Interviewer: The target is a thiamine pyrophosphate enzyme N-terminal TPP-binding domain-containing protein from Burkholderiales.

Target sequence: MPASVPASAIVERLDAGGFHKIVTVPDFVQLSVHELLDRTPRFQVIRCSDENQAIHVAGGLHIGGHKVAVLIQNQGLLNCLNSLRAIGLDAGLPMLLMIGQFGREFANVGQDPSQSRRRVVNLVEPVLDVMGIGHWRLDTPQELPNIDLAIESCAARSGPAAVLIGHYTAWN

Starting nanobody: EVQLVESGGGLVQTGDSLRLSCAASGSISSNDEMAWFRQAPGKQRELVARVIGPDNTDYADFAKVRFTISRDTAKQTVYLQMSSLRPEDTAVYYCAVNKRGLIYWGQGTQVTVSS

Modelled complex:
Amino acid sequence: MPASVPASAIVERLDAGGFHKIVTVPDFVQLSVHELLDRTPRFQVIRCSDENQAIHVAGGLHIGGHKVAVLIQNQGLLNCLNSLRAIGLDAGLPMLLMIGQFGREFANVGQDPSQSRRRVVNLVEPVLDVMGIGHWRLDTPQELPNIDLAIESCAARSGPAAVLIGHYTAWN
Amino acid sequence: EVQLVESGGGLVQTGDSLRLSCAASGSISSNDEMAWFRQAPGKQRELVARVIGPDNTDYADFAKVRFTISRDTAKQTVYLQMSSLRPEDTAVYYCAVNKRGLIYWGQGTQVTVSS
């Protein structure tokens, strides 16, 4: 199993990119990221009870002139597809999706998630492909630059881009 | 709203066994992920083991041989059986549950392993 991605490295890239508005339905995979964001005053973290709510709040924050990151899990992505279609795609509103691969078996980490035995894991990339949403894996620290690619995609395409957090993030 | 209460920690000697328990109040479904984390003095918190449903368990490398996570669904309790304990296992052990993106923590239970 590859080494866990440090939460500090993720937060540093969000900070450098200007993503100080965080909208979230908290997930277990990114737990150390959530805890670090809560301790870092320049981030405003908005907790939602539903991922559809999170997508709409993110859209409003973008209209208000903010760069926004949305932190959810794979189940939450599946829950909010229609909102993501309407707000992210049809309205053309950039948002950076940080999606935790909840329930992924450790033996699959570092391999193709389409080979996971868990449907909540193996559907994520095909669904994003069908929606035309660019996505990048983040299973290892070596893949940290993929966050930068996703950020660039949000701006270039004026729409959502997804980073898929492959397993539990580390506490710094 | 779920509340978690850990128990079973204490002071033991190298080579001993301990069983940690974490009892949940409130409704926990079979799809909820339950886990044990630990934090040693001066160290970062780290995953020990996780369980989803009755059959899906995974362990950190240091825990694979010596520790076993198990779950009693009827009692809404998760256990961590620790054997062959070493001084480096000294830490506060935390129970956690991820209920559809809502994360609940227990208060932690201290495990101290003397040489």
């Amino acid at each position: 199993m590859p080494a866990s991605v440090p939460a500090s490295a993720i937060v540093e890239r969000l900070d450098a990119g200007g993503f100080h508005k965080i909208v979230t339905v908290p997930d277990f995979v990114q737990l150390s990221v959530h805890e670090l964001l809560d301790r870092t005053p320049r981030f405003q973290v908005i907790r939602c009870s539903d991922e559809n709510q999170a997508i709409h709040v993110a859209g409003g924050l973008h209209i208000g002139g903010h760069k926004v990151a949305v932190l959810i899990q794979n189940q939450g992505l599946l829950n909010c597809l229609n909102s993501l279609r309407a707000i992210g795609l049809d309205a053309g509103l950039p948002m950076l999706l940080m999606i935790g691969q909840f329930g992924r078996e450790f033996a699959n980490v570092g391999q193709d998630p389409s080979q996971s035995r868990r449907r909540v894991v193996n559907l994520v990339e095909p669904v994003l492909d069908v929606m035309g949403i660019g996505h990048w894996r983040l299973d290892t620290p070596q893949e940290l630059p993929n966050i930068d690619l996703a950020i660039e995609s949000c701006a270039a395409r004026s729409g959502p881009a997804a980073v898929l957090i492959g397993h539990y993030t580390a506490w710094n | 709203e779920v509340q978690l209460v850990e128990s079973g920690g204490g002071l033991v000697q190298t080579g001993d066994s301990l069983r940690l328990s974490c009892a949940a109040s409130g409704s926990i479904s079979s799809n909820d992920e339950m886990a044990w984390f630990r934090q040693a003095p001066g160290k970062q918190r780290e995953l020990v083991a996780r369980v989803i449903g009755p059959d899906n368990t995974d362990y950190a490398d240091f825990a694979k041989v010596r520790f076993t996570i198990s779950r009693d669904t009827a009692k809404q309790t998760v256990y961590l059986q620790m054997s062959s304990l070493r001084p480096e296992d000294t830490a506060v052990y935390y129970c956690a549950v991820n209920k559809r993106g809502l994360i609940y923590w227990g208060q932690g239970t201290q495990v101290t392993v003397s040489s």

Designer: All structures and binding outcomes here are computed predictions, not measurements.

Interviewer: Numbering each chain sequentially, what does I52T do in the binder's CDR2?

Designer: Predicted affinity falls, so isoleucine stays. Threonine is smaller and more polar, but neither version docks reliably, leaving no contacts to explain why.

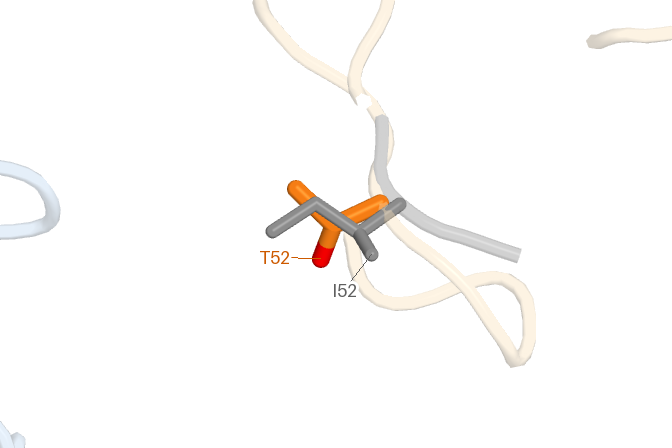
I52T, with the old binder laid onto the new pose: old side chains are gray, new ones orange and target residues blue, though none is close enough here. Here and below, any dashes link polar atoms that lie close in one sampled model; the text counts only contacts that most of the models share.

Interviewer: And D58L, in the same loop?

Designer: It comes out behind in the prediction and is dropped. A hydrophobic side chain replaces an acid, but the binder's placement remains too uncertain to interpret.

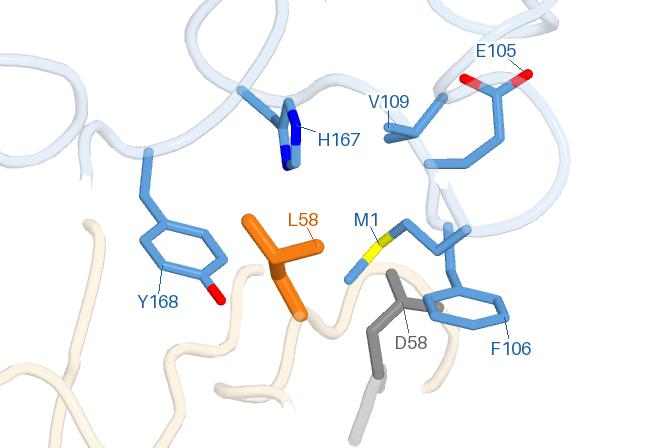
D58L beside target Glu105, Phe106 and Tyr168.

Interviewer: What about G101A in CDR3?

Designer: Predicted affinity rises, making this the working design. The binder now has a credible pose, with its Ala101 grazing target Val25, Pro26 and Ser49. Such light contact suggests alanine may help mainly by restricting a loop that glycine leaves flexible.

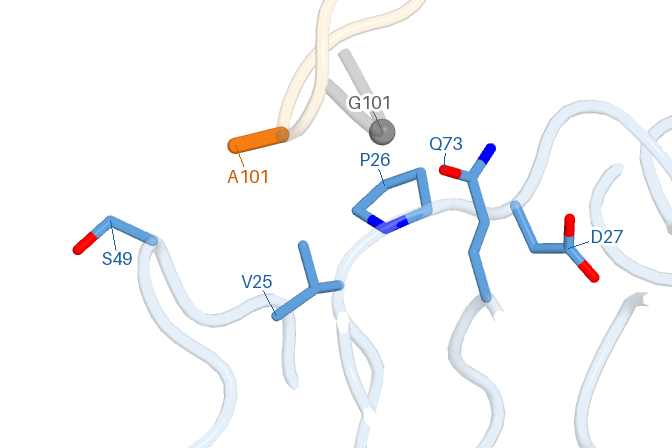
G101A near target Val25, Pro26 and Ser49.

Interviewer: How does N56Y fare in CDR2?

Designer: It is predicted to strengthen binding and is kept. Asparagine only brushes target Gly103 and Arg118. Tyrosine rests against both and hydrogen-bonds to the backbone of target Gly103 and Glu105. Its long, hydroxyl-tipped side chain probably spans a gap that asparagine cannot.

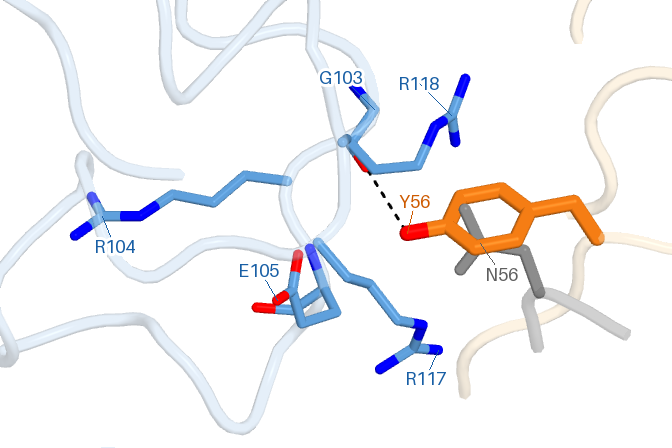
N56Y beside target Gly103, Glu105 and Arg118.

Interviewer: What happens with E33Y+Y56D+N98W?

Designer: Predicted affinity falls sharply, and the pose becomes uncertain. In the working design, binder Glu33 in CDR1 and Asn98 in CDR3 lie against target Phe28, and Glu33 also meets target Phe102 and hydrogen-bonds to target Tyr168. Large rings may crowd this aromatic patch, while aspartate at binder position 56 lacks tyrosine's reach. No single change can be blamed, and none is kept.

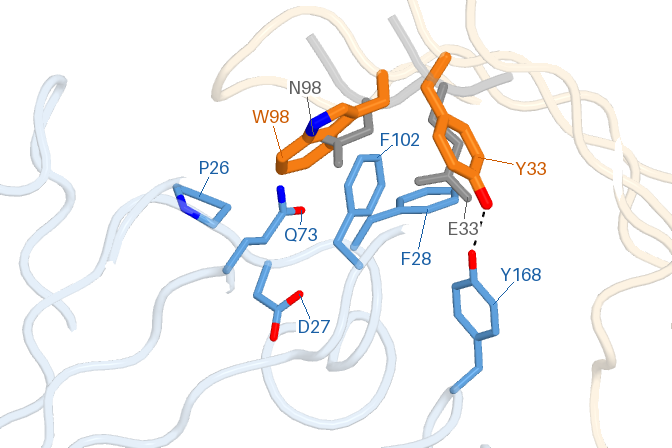
E33Y+N98W among target Phe28, Phe102 and Tyr168.

Interviewer: And Y59E, in CDR2?

Designer: This candidate is predicted to bind better and becomes the working design. Tyrosine and glutamate both merely skim target Phe106, so the contacts don't explain the gain.

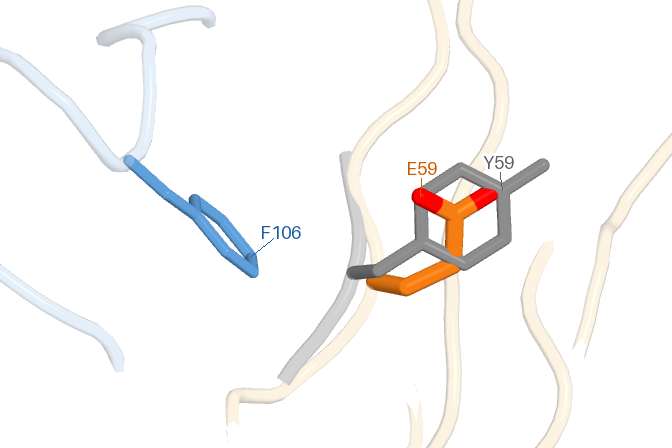
Y59E near target Phe106.

Interviewer: What does R50K do in that loop?

Designer: It is predicted to weaken binding greatly, so arginine stays. Both positive side chains hydrogen-bond to the backbone of target Arg104 and lean on target Phe106. However, binder Tyr56 stops resting on target Gly103, hinting at an indirect cost.

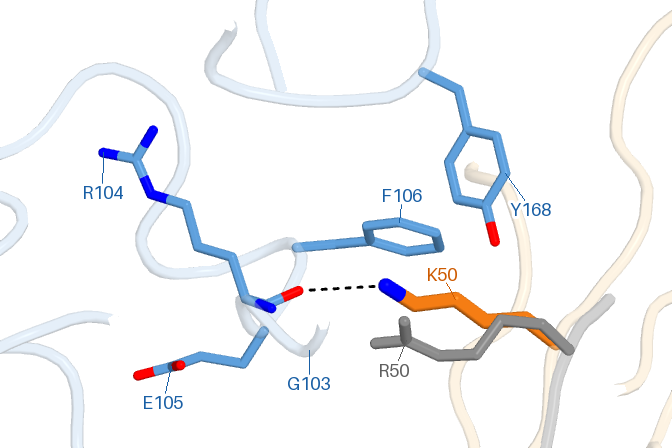
R50K beside target Gly103, Arg104 and Phe106.

Interviewer: How about Y56M+D58N+A101E?

Designer: It comes out far behind in the prediction, with no dependable pose, and is discarded. Methionine lacks the ring and hydroxyl of binder Tyr56. Asparagine removes the charge of binder Asp58, which touches target Phe106 and hydrogen-bonds to its backbone. Glutamate puts a charge where binder Ala101 meets the target's hydrophobic Val25. Any of these could contribute.

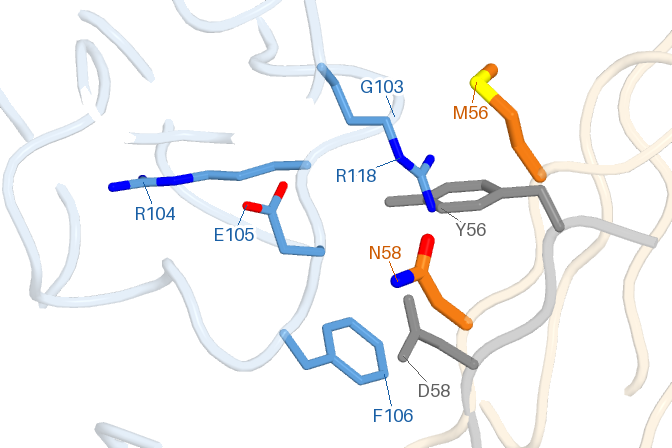
Y56M+D58N near target Gly103, Glu105 and Phe106.

Interviewer: What does I52T do on the current working design?

Designer: Predicted affinity decreases steeply, and the change is rejected. Isoleucine sits against target Phe102, whereas threonine only grazes target Gly103 and Arg118. Binder Tyr56 loses its backbone hydrogen bonds, and binder Arg50 ends up near the similarly charged target Arg118. These costs apparently outweigh a new hydrogen bond from binder Asn98 to target Gln73.

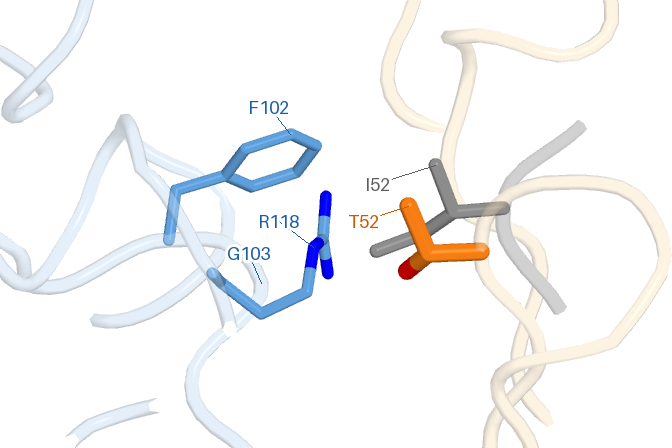
I52T beside target Phe102, Gly103 and Arg118.

Interviewer: And Y56P?

Designer: It is predicted to bind much worse, so tyrosine remains. Proline touches target Arg117 but gives up tyrosine's hydrogen bonds and its contact with target Gly103, Glu105 and Arg118. It may also reshape CDR2. A new salt bridge between binder Asp55 and target Arg118 does not make up the difference.

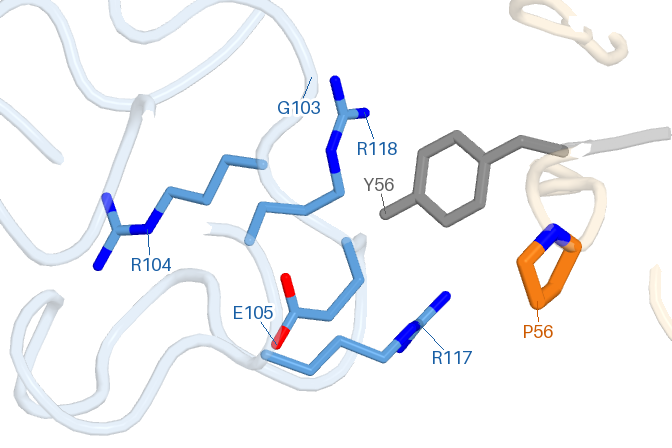
Y56P near target Gly103, Glu105, Arg117 and Arg118.

Interviewer: What comes of E33I?

Designer: Predicted affinity falls a long way, the docking turns unreliable, and glutamate stays. Its neighbors, target Phe28 and Phe102, are hydrophobic, but branched isoleucine may fit them poorly, and it has no polar tip for hydrogen bonding.

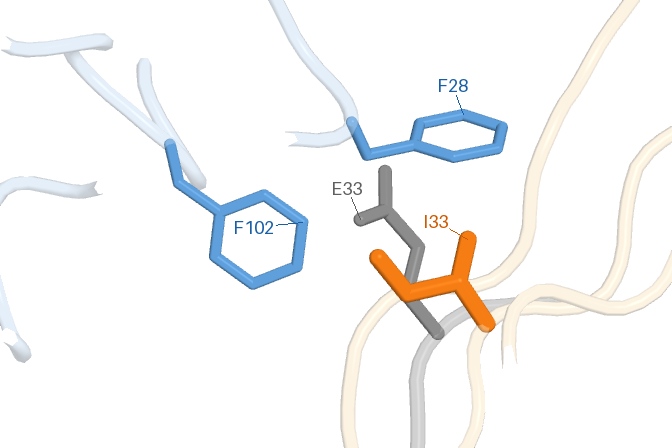
E33I beside target Phe28 and Phe102.

Interviewer: How does N98F do?

Designer: It is predicted to weaken binding severely and is dropped. Asparagine fits against target Phe28, while phenylalanine leaves no trustworthy pose. There may be too little room for a ring, which would also fit the earlier candidate with tryptophan here.

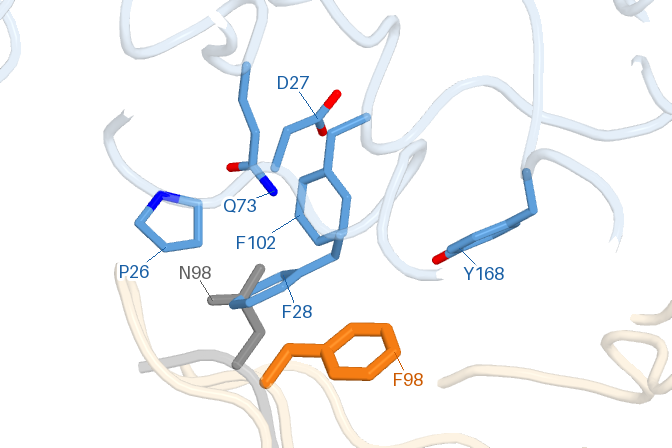
N98F among target Phe28, Gln73 and Phe102.

Interviewer: And A96M, at the start of CDR3?

Designer: Predicted affinity decreases greatly, so alanine is retained. It too nestles against target Phe28, and with methionine the binder has no clear placement. The longer side chain probably overfills a tight space.

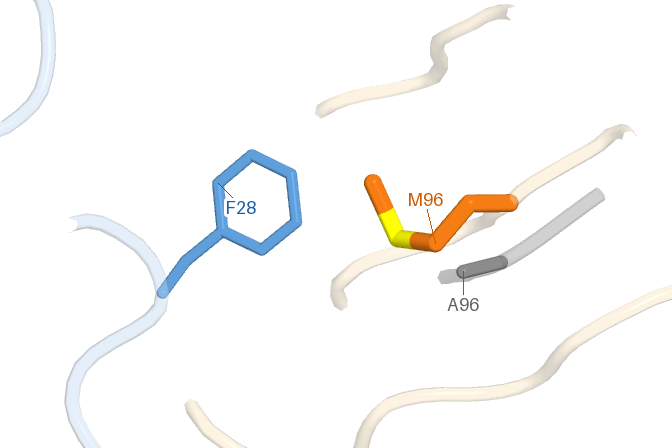
A96M beside target Phe28.

Interviewer: What about R50K+I52T+L102N?

Designer: Predicted affinity increases, and all three enter the working design. Binder Lys50 keeps arginine's contacts with target Arg104 and Phe106, while binder position 52 shifts from target Phe102 to Gly103. Binder Tyr56 loses its hold on target Gly103 and its hydrogen bond to target Glu105. In exchange, binder Phe37 meets target Tyr168, and binder Asn98 touches target Phe102 and hydrogen-bonds to target Gln73.

R50K and I52T each come out far behind alone, and binder position 102, in CDR3, makes no lasting contact as leucine or asparagine. The combination may let the binder settle differently, but no single change can take the credit.

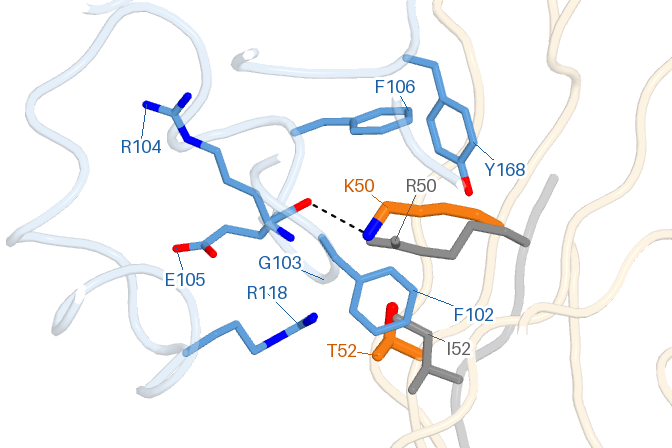
R50K+I52T near target Phe102, Gly103, Arg104 and Phe106.

Interviewer: What does Y56H do from there?

Designer: The candidate is predicted to bind worse, so tyrosine stays. Binder Tyr56 now lies against target Arg117 and Arg118, while histidine reaches only Arg118. The larger ring probably suits their flat, charged ends better. Binder Asn98 also loses its bond to target Gln73, although binder Lys50 and Thr52 gain contact with target Tyr168 and Phe102, respectively.

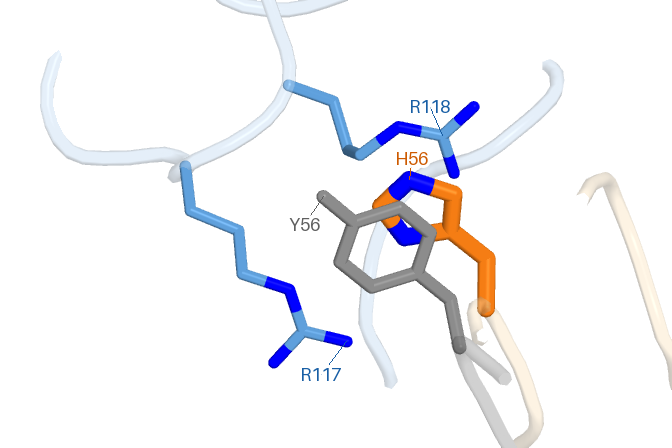
Y56H beside target Arg117 and Arg118.

Interviewer: And K50R+T52Y+Y56I?

Designer: The prediction puts it far behind, and it is set aside. Binder Arg50 keeps lysine's contacts, and binder Tyr52 reaches target Phe102, Gly103 and Arg118. But binder Ile56 misses target Arg117, and binder Asp58 no longer rests on target Glu105. Those losses may matter, though the changes' effects cannot be separated.

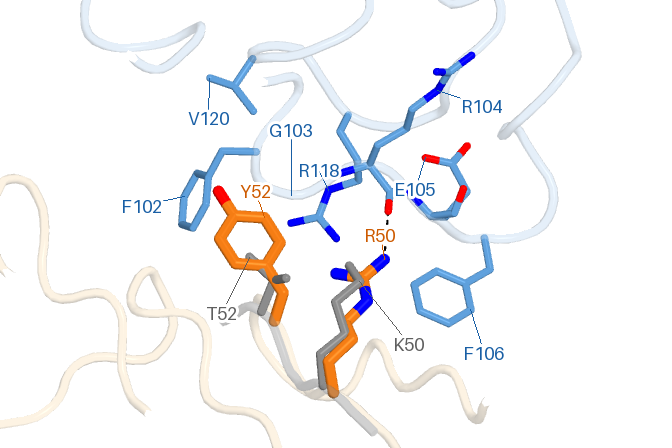
K50R+T52Y among target Phe102, Gly103, Phe106 and Arg118.

Interviewer: Which design is best overall?

Designer: The one carrying R50K+I52T+N56Y+Y59E+G101A+L102N. It is predicted to bind far better than the start, with a confidently modelled interface.

Its sequence: EVQLVESGGGLVQTGDSLRLSCAASGSISSNDEMAWFRQAPGKQRELVAKVTGPDYTDEADFAKVRFTISRDTAKQTVYLQMSSLRPEDTAVYYCAVNKRANIYWGQGTQVTVSS

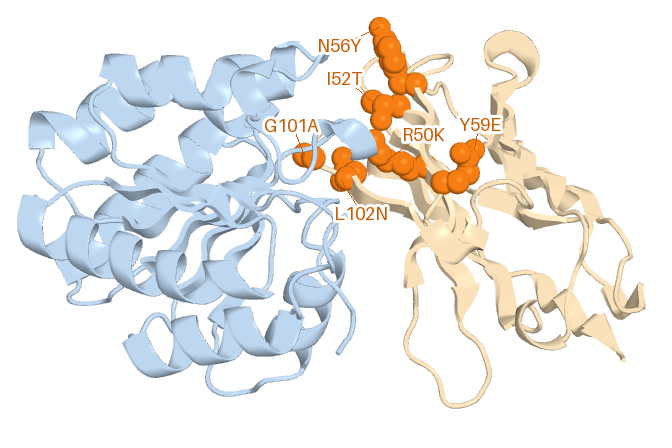
The final complex, with the target pale blue, the binder pale orange and side chains that differ from the start as orange spheres.

Interviewer: What does this target want from a binder?

Designer: The predictions favor a close fit around target Phe28, with binder Glu33, small Ala96 and compact, polar Asn98, plus alanine over glycine at binder position 101. The binder's hydrophobic Phe37, Ile103 and Trp105 cover target Leu31, and its Arg100 pairs with target Glu51, though these positions go untested.

In CDR2, they favor a positive side chain at 50 for the backbone of target Arg104, aspartate at 58 against target Phe106, and tyrosine at 56 beside target Arg117 and Arg118. Glutamate at binder position 59 is preferred for unclear reasons. Binder Lys50 and Thr52 are favored only in the combination with Asn102.

They argue against extra bulk near target Phe28, replacing binder Tyr56, and assuming that an aromatic patch always welcomes a more hydrophobic partner.